# Side-chain swaps in a minibinder against PqqD

The target was coenzyme PQQ synthesis protein D (PqqD) from Pseudonocardiaceae.

Target sequence: MRVRDDMSAVHTEYGVVLLDETRGRYWKLSATAGIVLDALRDGGTEADAVAELTNRFAVDEQRAHRDVRALVTRFGELGVVQA

Starting binder sequence: NKKEKEEEEDENYPLSLYGEMSKEEILEFLRKLLKHEKNKKIRKLISEAMKLLKEVMEAEDEGVNPEELKKLEKRFRKILRKLIKAIQKEQAQ

Computed backbone of the complex, before any changes:
């Protein structure tokens, strides 16, 4: 699973904007969702994203795993990631 | 769930996809970026993106033919792509 090449993320202090350059659609993400997206874009797995979250935030691994799975499912529904 | 951790103790954690942005929301986002951006080249790209987005919004309201609207939207996406790359390059340094 990986983030599509035509997806771009802009990280700012005001949030993260995800852009589908091909379809001209734009989404707002939390900063933490942006961290997950970047981990998957850099060739990482869901486990890598979970590790990034648990390393940066006071969240346990089981909670982070559930949250990442839910987000990835949502990304799949929106066409952000491909199998 | 760790019993030591409260579910909402860290506002930075919420792992959320908030939703699709309207053009008005994108314009407001660009305005906020411009307000705090000091890099002259990036400021110029933000201003160009905002101008084009306003033109797209105006064209939609006026009901211009689909081909003209599509051309404007493509120009907006091209400028936005340049802006994103410039921001990412600055953040990587």
């Amino acid at each position: 699973m990986r983030v599509r090449d035509d997806m771009s993320a802009v990280h700012t202090e005001y949030g993260v904007v995800l852009l589908d350059e091909t379809r001209g659609r734009y989404w707002k993400l939390s900063a933490t969702a942006g961290i997950v997206l970047d981990a998957l874009r850099d060739g990482g797995t869901e486990a890598d994203a979970v590790a990034e979250l648990t390393n940066r935030f006071a969240v346990d691994e089981q909670r982070a795993h559930r949250d990442v799975r839910a987000l990835v499912t949502r990304f799949g529904e929106l066409g952000v990631v491909q199998a | 769930n760790k019993k030591e951790k409260e579910e909402e103790e860290d506002e930075n954690y919420p792992l959320s996809l908030y939703g699709e942005m309207s053009k008005e929301e994108i314009l407001e986002f660009l305005r906020k970026l411009l307000k705090h951006e000091k890099n002259k080249k990036i400021r110029k790209l933000i201003s160009e993106a905002m101008k084009l987005l306003k033109e797209v919004m105006e064209a939609e309201d006026e009901g211009v033919n689909p081909e003209e609207l599509k051309k404007l939207e493509k120009r907006f996406r091209k400028i936005l792509r340049k802006l994103i790359k410039a921001i990412q390059k600055e953040q990587a340094q």

All structures and effects on binding described here were predicted by computer, not measured in a laboratory.

Trial 1. The starting binder, serving as the template, received Y18T/G19D/F29Y. Its strand residues Tyr18 and Gly19 had made backbone hydrogen bonds with target Lys28, and its Phe29 had rested against target Thr12 and Val17. According to the prediction, the swaps made the binder worse at holding the target. The variant could not be placed reliably, so the cause remained unknown.

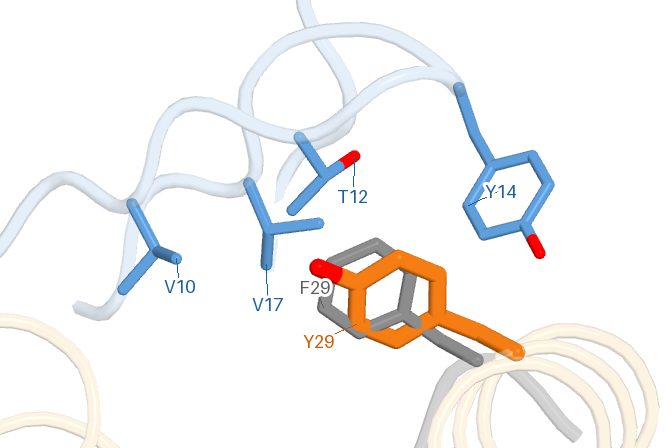
F29Y near target Thr12, Tyr14 and Val17, with the old side chain gray, the new one orange and the target's residues blue. Dashes in these pictures mark polar contacts in a single prediction; the text counts only contacts that most of the models share.

Trial 2. L15Y/G19A altered the same strand glycine and binder Leu15, a loop residue nestled among target Thr32, Ala33, Val36, Val68 and Leu71. Compared with the template, its predicted binding was judged worse. No dependable complex emerged. Tyrosine may have been too bulky for the largely nonpolar hollow, but the swaps were not separated.

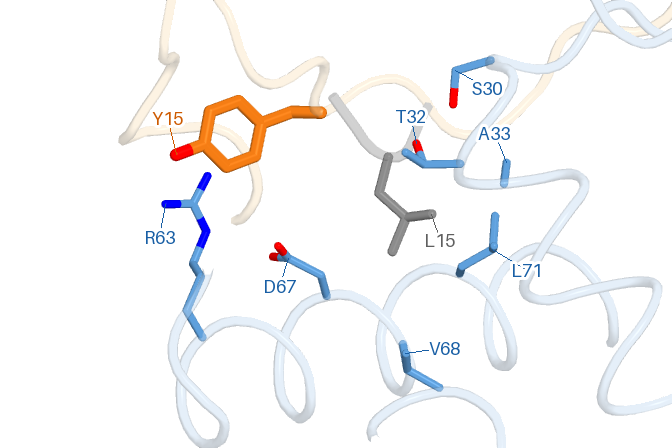
L15Y, with the variant laid onto the earlier design's pose, near target Thr32, Ala33, Val68 and Leu71.

Trial 3. Y13E/E20R/M21F changed binder Tyr13, which had lain against target Phe57 and Val59 and hydrogen-bonded to Asp67. It also replaced Glu20, salt-bridged to target Arg25, and Met21, which had touched target Val17 and Tyr26 through Lys28. The computed result was a large regression from the template, with an uncertain pose. One plausible contributor was Glu13, which exchanged an aromatic ring for a negative charge where the target already had an aspartate.

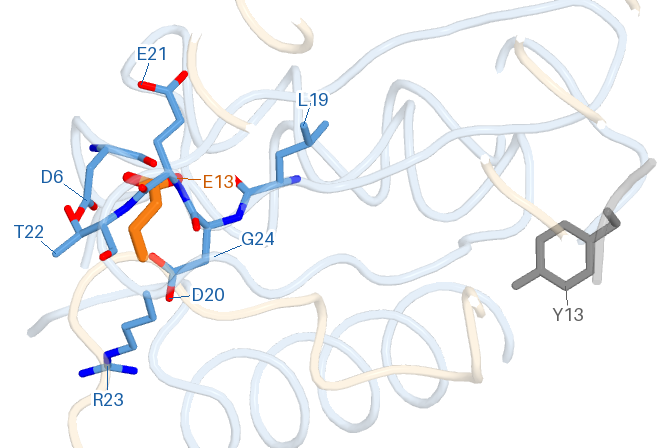
Y13E, with the variant laid onto the earlier design's pose, shown with target Asp6 and Leu19 through Gly24.

Trial 4. Y18S/E20A shortened binder Tyr18, which had covered target Lys28 through Ser30, and Glu20, which had met target Arg25 and Trp27. The pair appeared to impair binding in the model. The position of the binder was unresolved, though smaller side chains may have left too much of the target's strand uncovered.

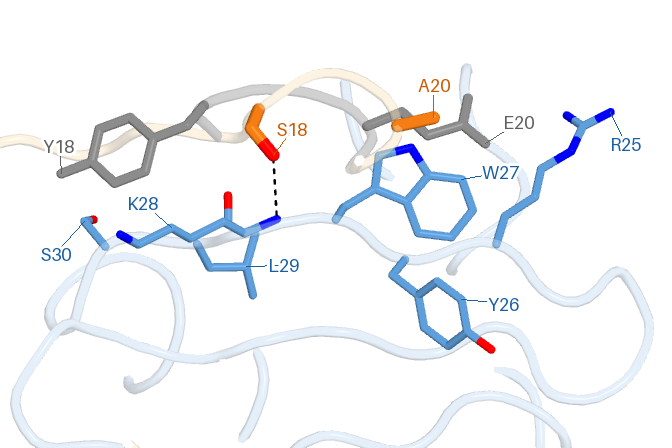
Y18S/E20A beside target Arg25 through Ser30.

Trial 5. E7D/M21Q/I87M changed binder Glu7, which had grazed target Arg63, Met21 beside the target's strand, and Ile87, which had touched target Val10 from the third helix. Carrying these swaps, the binder was expected to attach less firmly. No trustworthy arrangement was obtained. A polar amide may have suited the surface around target Val17 and Trp27 less well than methionine.

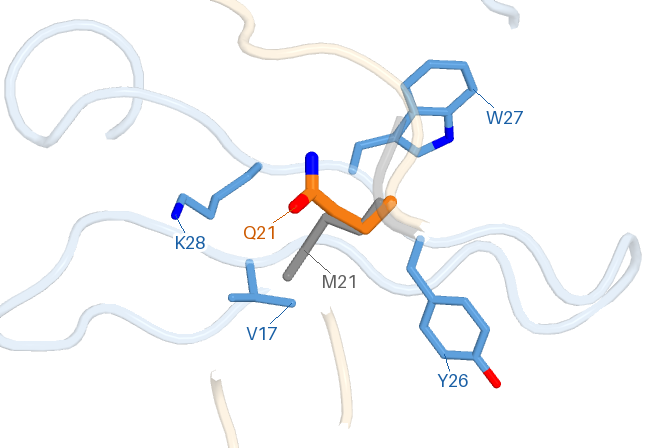
M21Q near target Val17, Tyr26, Trp27 and Lys28.

Trial 6. L17Y/L80M/Q88P replaced binder Leu17, which had reached target Leu29, Phe75 and Leu78, and Leu80, which had met target Leu19 and Tyr26. Binder Gln88 had hydrogen-bonded to the backbone of target Ala9. Overall, predicted binding was essentially unaffected, and the template stayed. Tyr17 retained only target Leu29, Met80 only target Tyr26, and Pro88 had no lasting partner. The contacts did not explain why these losses were tolerated.

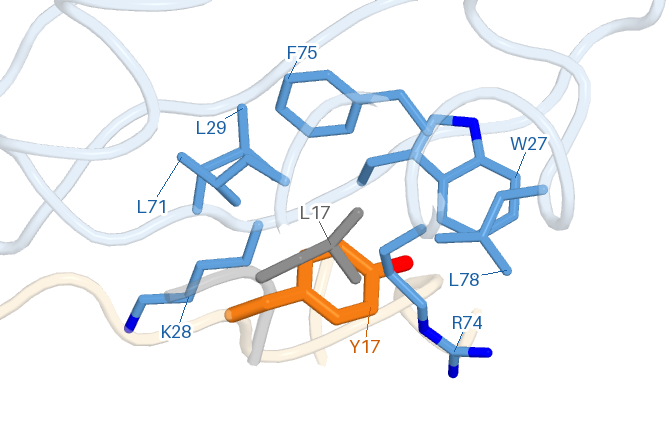
L17Y near target Leu29, Phe75 and Leu78.

Trial 7. G19Y/K32V/Q88L altered binder Gly19 opposite target Lys28, Lys32 against target Tyr14, and Gln88 beside target Ala9. The prediction made the binder no better or worse at holding the target. Tyr19 kept the backbone pairing and added side-chain contact with Lys28, showing that glycine was not required. Val32 still met Tyr14, while Leu88 only brushed the target.

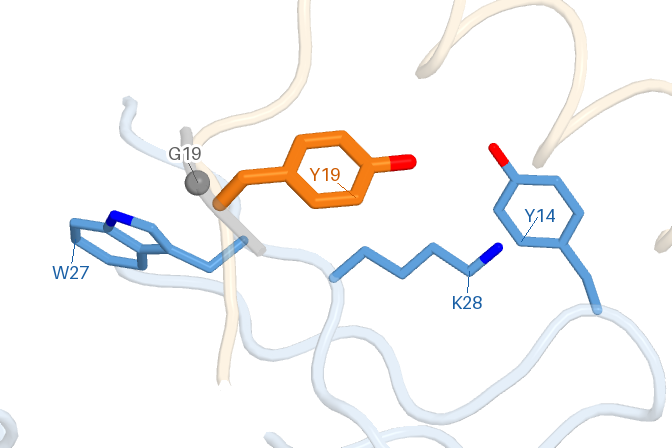
G19Y near target Tyr14, Trp27 and Lys28.

Trial 8. I26Y/L80F enlarged binder Ile26 and Leu80, which had both touched target Tyr26, from the first and third helices respectively. Against the template, the variant's computed binding was judged worse. Its placement was unreliable. Adding both rings around the same target tyrosine may have crowded it.

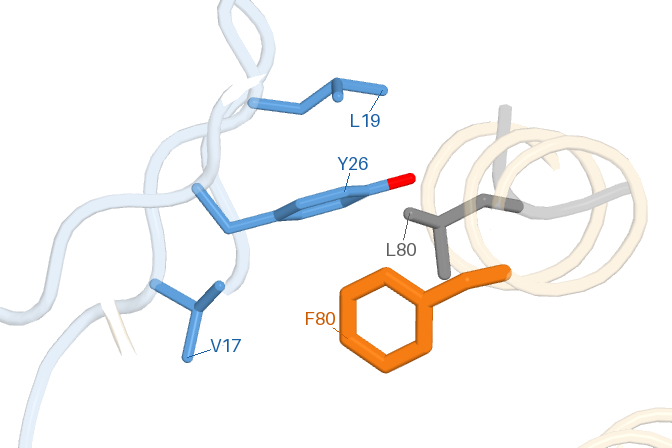
L80F near target Val17, Leu19 and Tyr26.

Trial 9. K32R/R77T changed binder Lys32, next to target Tyr14, and Arg77, which had touched target Gly24 and hydrogen-bonded to the backbone of Glu21. The model returned no real change from the template. Arg32 preserved the tyrosine contact, whereas Thr77 only skimmed the target, suggesting that the hydrogen bond from Arg77 was dispensable.

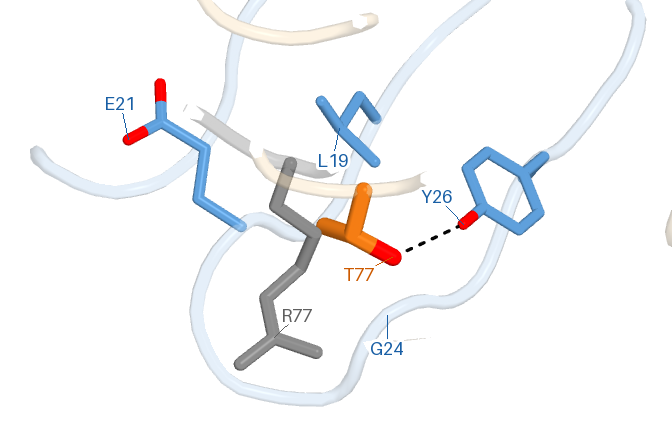
R77T near target Leu19, Glu21, Gly24 and Tyr26.

Trial 10. Y18M/L80F/Q88E revisited binder Tyr18 along target Lys28 through Ser30, Leu80 against target Leu19 and Tyr26, and Gln88 at target Ala9. The combination appeared to improve predicted binding and became the template. Met18 reached target Trp27, Leu29, Phe75 and Leu78, a hydrophobic patch well suited to a flexible nonpolar chain. Binder Leu17, which had originally covered much of that patch, now paired its backbone with target Ser30, suggesting that the segment had shifted. Phe80 added target Val17, and Glu88 formed a salt bridge with target Arg41. No swap could be credited alone, although Phe80 was evidently acceptable in this setting, with Ile26 retained.

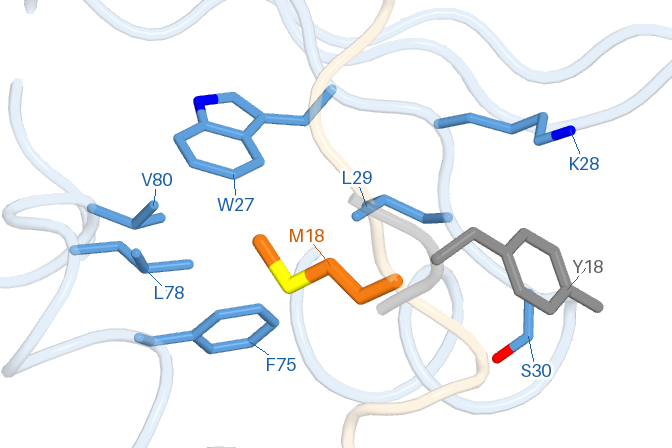
Y18M near target Trp27, Leu29, Phe75 and Leu78.

Trial 11. G19H/F76L/R77V changed binder Gly19, paired with target Lys28, Phe76, against target Tyr26, and Arg77, at target Glu21 and Gly24. With these swaps the binder was predicted to attach much more firmly, and all were carried forward. His19 kept the backbone pairing and also lay against Lys28. Val77 met target Leu19 and Glu21, while Leu76 touched Tyr26 only lightly. Smaller nonpolar residues may have seated the helix better around Phe80, but the contacts did not fully explain the size of the gain.

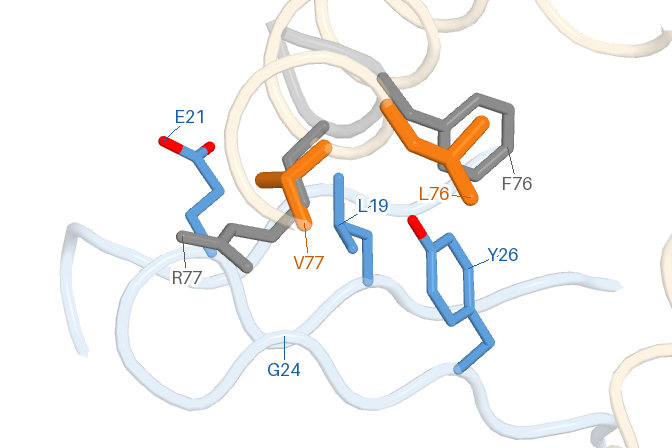
F76L/R77V near target Leu19, Glu21, Gly24 and Tyr26.

Trial 12. K2A/K5I/I79V altered binder Lys2 and Lys5 near the N-terminus and Ile79 in the third helix, none of which had made sustained contact. On balance, modelled binding was unaffected. The replacements also stayed clear of the target, which probably accounted for the result.

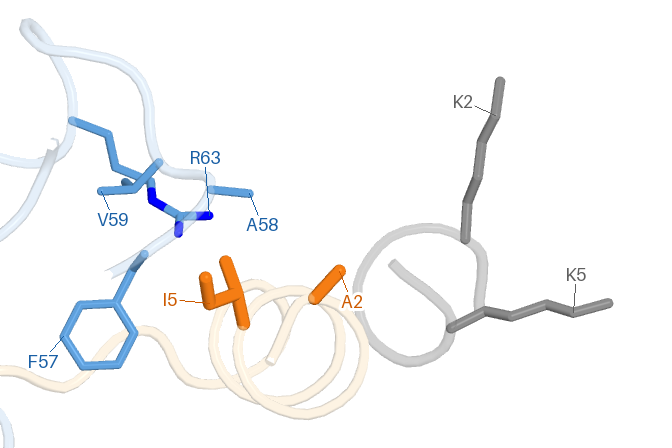
K2A/K5I, with the old binder laid onto the new pose, shown with target Phe57, Ala58, Val59 and Arg63.

Trial 13. L15F/S16P/L33P replaced binder Leu15, by now bonded through its backbone to target Ser30 and Thr32, and Ser16, hydrogen-bonded to target Thr32. Binder Leu33 had touched target Thr12 and Tyr14. According to the prediction, the binder held the target about as well as before. Phe15 kept the backbone bonds and met target Asp67, Pro16 rested on target Thr32, Ala33 and Asp67, and Pro33 retained only Tyr14. Gains and losses may have cancelled.

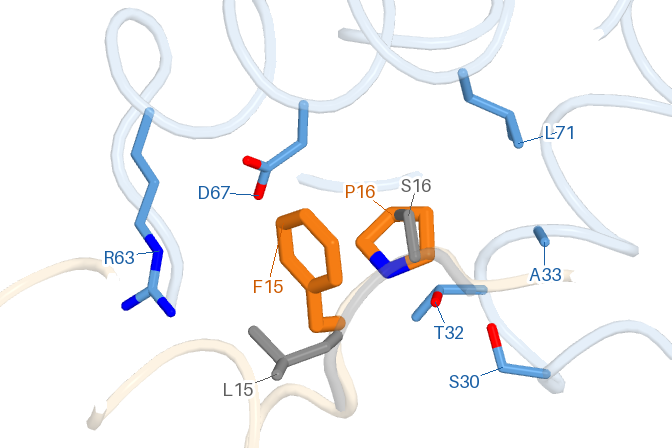
L15F/S16P near target Ser30, Thr32, Ala33 and Asp67.

Trial 14. M21E/I87W changed binder Ile87, at target Val10, and Met21, which had touched target Val17, Trp27 and Lys28 and paired its backbone with target Tyr26. Relative to the template, predicted binding was judged far worse. Trp87 still met Val10, but Glu21 of the binder retained only Lys28, and the backbone pairing at binder Leu17 and His19 disappeared. A charge in place of the nonpolar methionine probably loosened the strand, although the swap was not isolated.

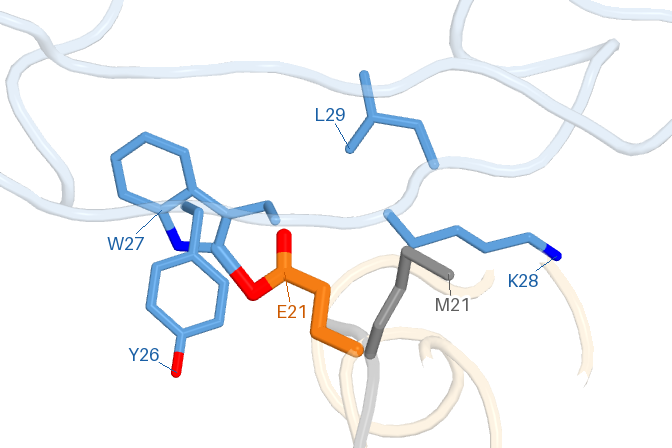
M21E, with the old binder laid onto the new pose, near target Tyr26 through Leu29.

Trial 15. Y13L/I26W replaced binder Tyr13, which had touched target Thr32, Phe57, Val59 and Arg63 and hydrogen-bonded to Asp67, and binder Ile26, against target Tyr26. The calculation gave a large regression from the template. Trp26 kept its partner, but Leu13 made no persistent contact. Leucine lacks both the ring and the hydroxyl, and their loss was the likelier cause, though bulk at position 26 may also have contributed.

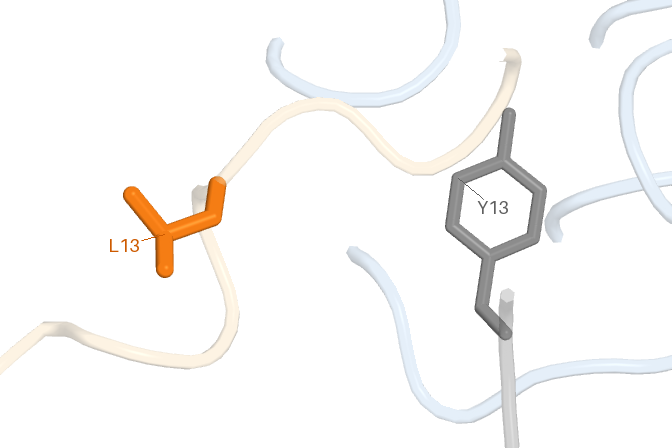
Y13L, with the old binder laid onto the new pose and no target residue close enough to be drawn.

Trial 16. K5I/S16V changed binder Lys5, which had no regular partner, and Ser16, hydrogen-bonded to target Thr32. The pair appeared to improve binding in the model and entered the template. Val16 settled against target Ala33, Asp67 and Leu71, part of the hollow that binder Leu15 had originally occupied, and binder Met18 also reached Leu71. Ile5 remained out of contact, as in trial 12, so a compact nonpolar residue at position 16 was the likelier source of the gain.

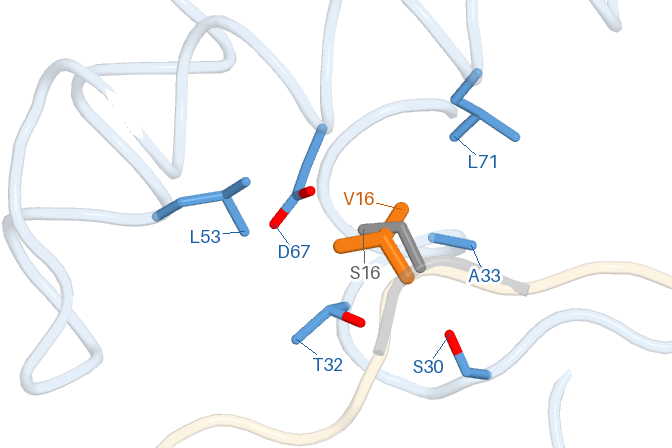
S16V near target Thr32, Ala33, Asp67 and Leu71.

Trial 17. V16I/H19Y/F80Y enlarged binder Val16 in that hollow, His19 against target Lys28, and Phe80 against target Val17, Leu19 and Tyr26. Carrying these swaps, the binder was expected to attach far less firmly. Ile16 added target Thr32 and Tyr19 kept the histidine's contacts, but Tyr80 lost Val17, and binder Glu88 lost its salt bridge. A hydroxyl on a nonpolar surface or crowding at position 16 may have been responsible, but such modest contact changes did not settle the matter.

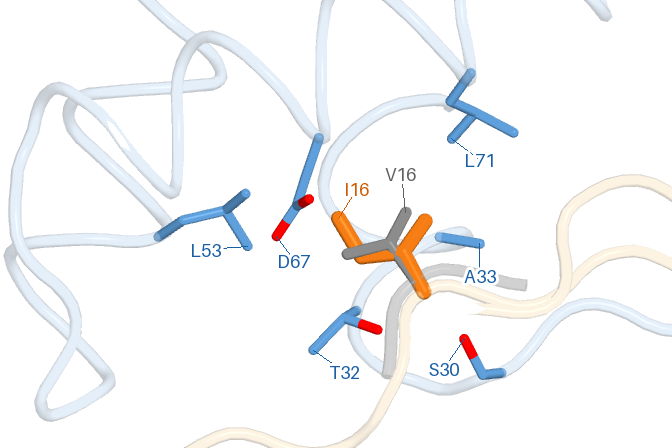
V16I near target Thr32, Ala33, Asp67 and Leu71.

Trial 18. L17I/E20K changed binder Leu17, bonded through its backbone to target Ser30, and Glu20, salt-bridged to target Arg25. The net prediction was that binding was unaffected. Ile17 kept the backbone bonds, and Lys20 lay against target Arg25 and Trp27 despite the like charge. The salt bridge therefore seemed to matter little in this template.

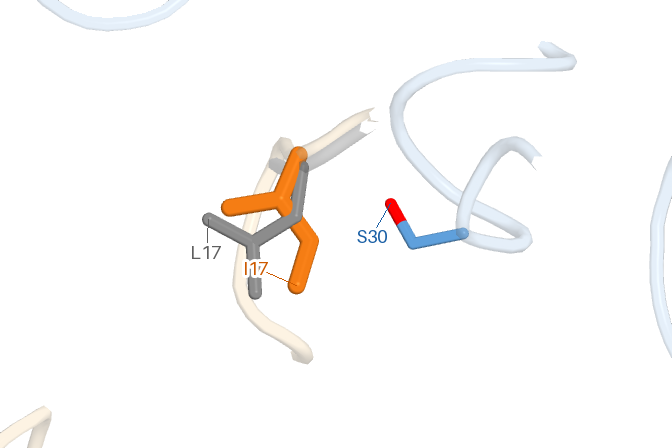
L17I beside target Ser30.

Trial 19. D10G/K32R/Q91Y altered binder Asp10, which had grazed target Ala58, Lys32, against target Tyr14, and Gln91, hydrogen-bonded to the backbone of target His11. The prediction left the binder no better or worse at holding the target. Arg32 kept its contact, Gly10 and Tyr91 had no stable partners, and binder Glu88 lost its bridge to target Arg41. These polar contacts were apparently expendable.

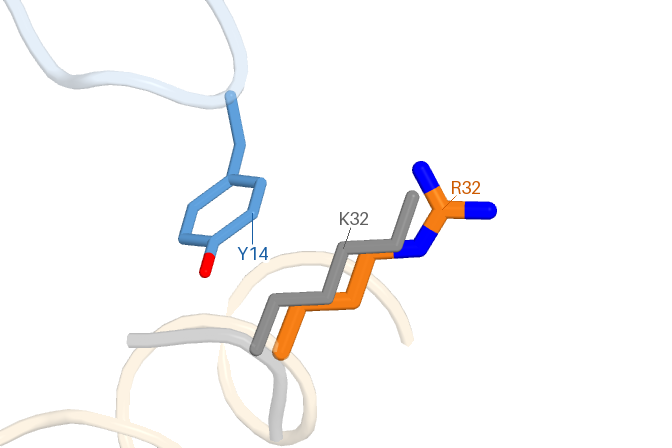
K32R beside target Tyr14.

The best design was the template from trial 16, carrying K5I/S16V/Y18M/G19H/F76L/R77V/L80F/Q88E. It was predicted to bind far better than the starting binder, with a confidently modelled interface.

Final binder sequence: NKKEIEEEEDENYPLVLMHEMSKEEILEFLRKLLKHEKNKKIRKLISEAMKLLKEVMEAEDEGVNPEELKKLEKRLVKIFRKLIKAIEKEQAQ

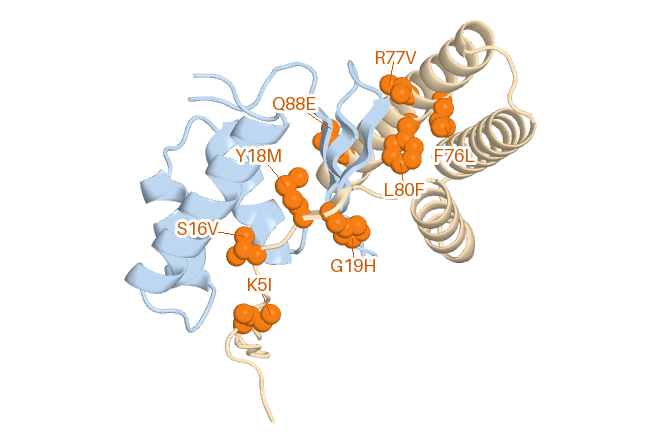
The final complex, with the target pale blue, the binder pale orange and side chains that differ from the start as orange spheres.

The predictions favored a binder whose residues 17 to 21 paired their backbone with target Ser30, Lys28 and Tyr26, anchored by largely nonpolar side chains. The favored binder residues were Tyr13 at target Phe57, Val59 and Asp67; a compact Val16 at target Ala33 and Leu71; Met18 at target Leu29, Phe75 and Leu78; His19 along target Lys28; and Met21 at target Val17 and Trp27. On the third helix, Phe80 with the smaller Leu76 and Val77 suited the surface around target Leu19 and Tyr26.

The salt bridges from binder positions 20 and 88 seemed optional, and positions 17 and 32 tolerated substitution. Because swaps always came in groups, the warnings are inferences: the predictions argued against replacing binder Tyr13 or Met21, placing a large aromatic residue at position 26, putting a small polar residue at 18, or enlarging positions 16, 19 and 80 together.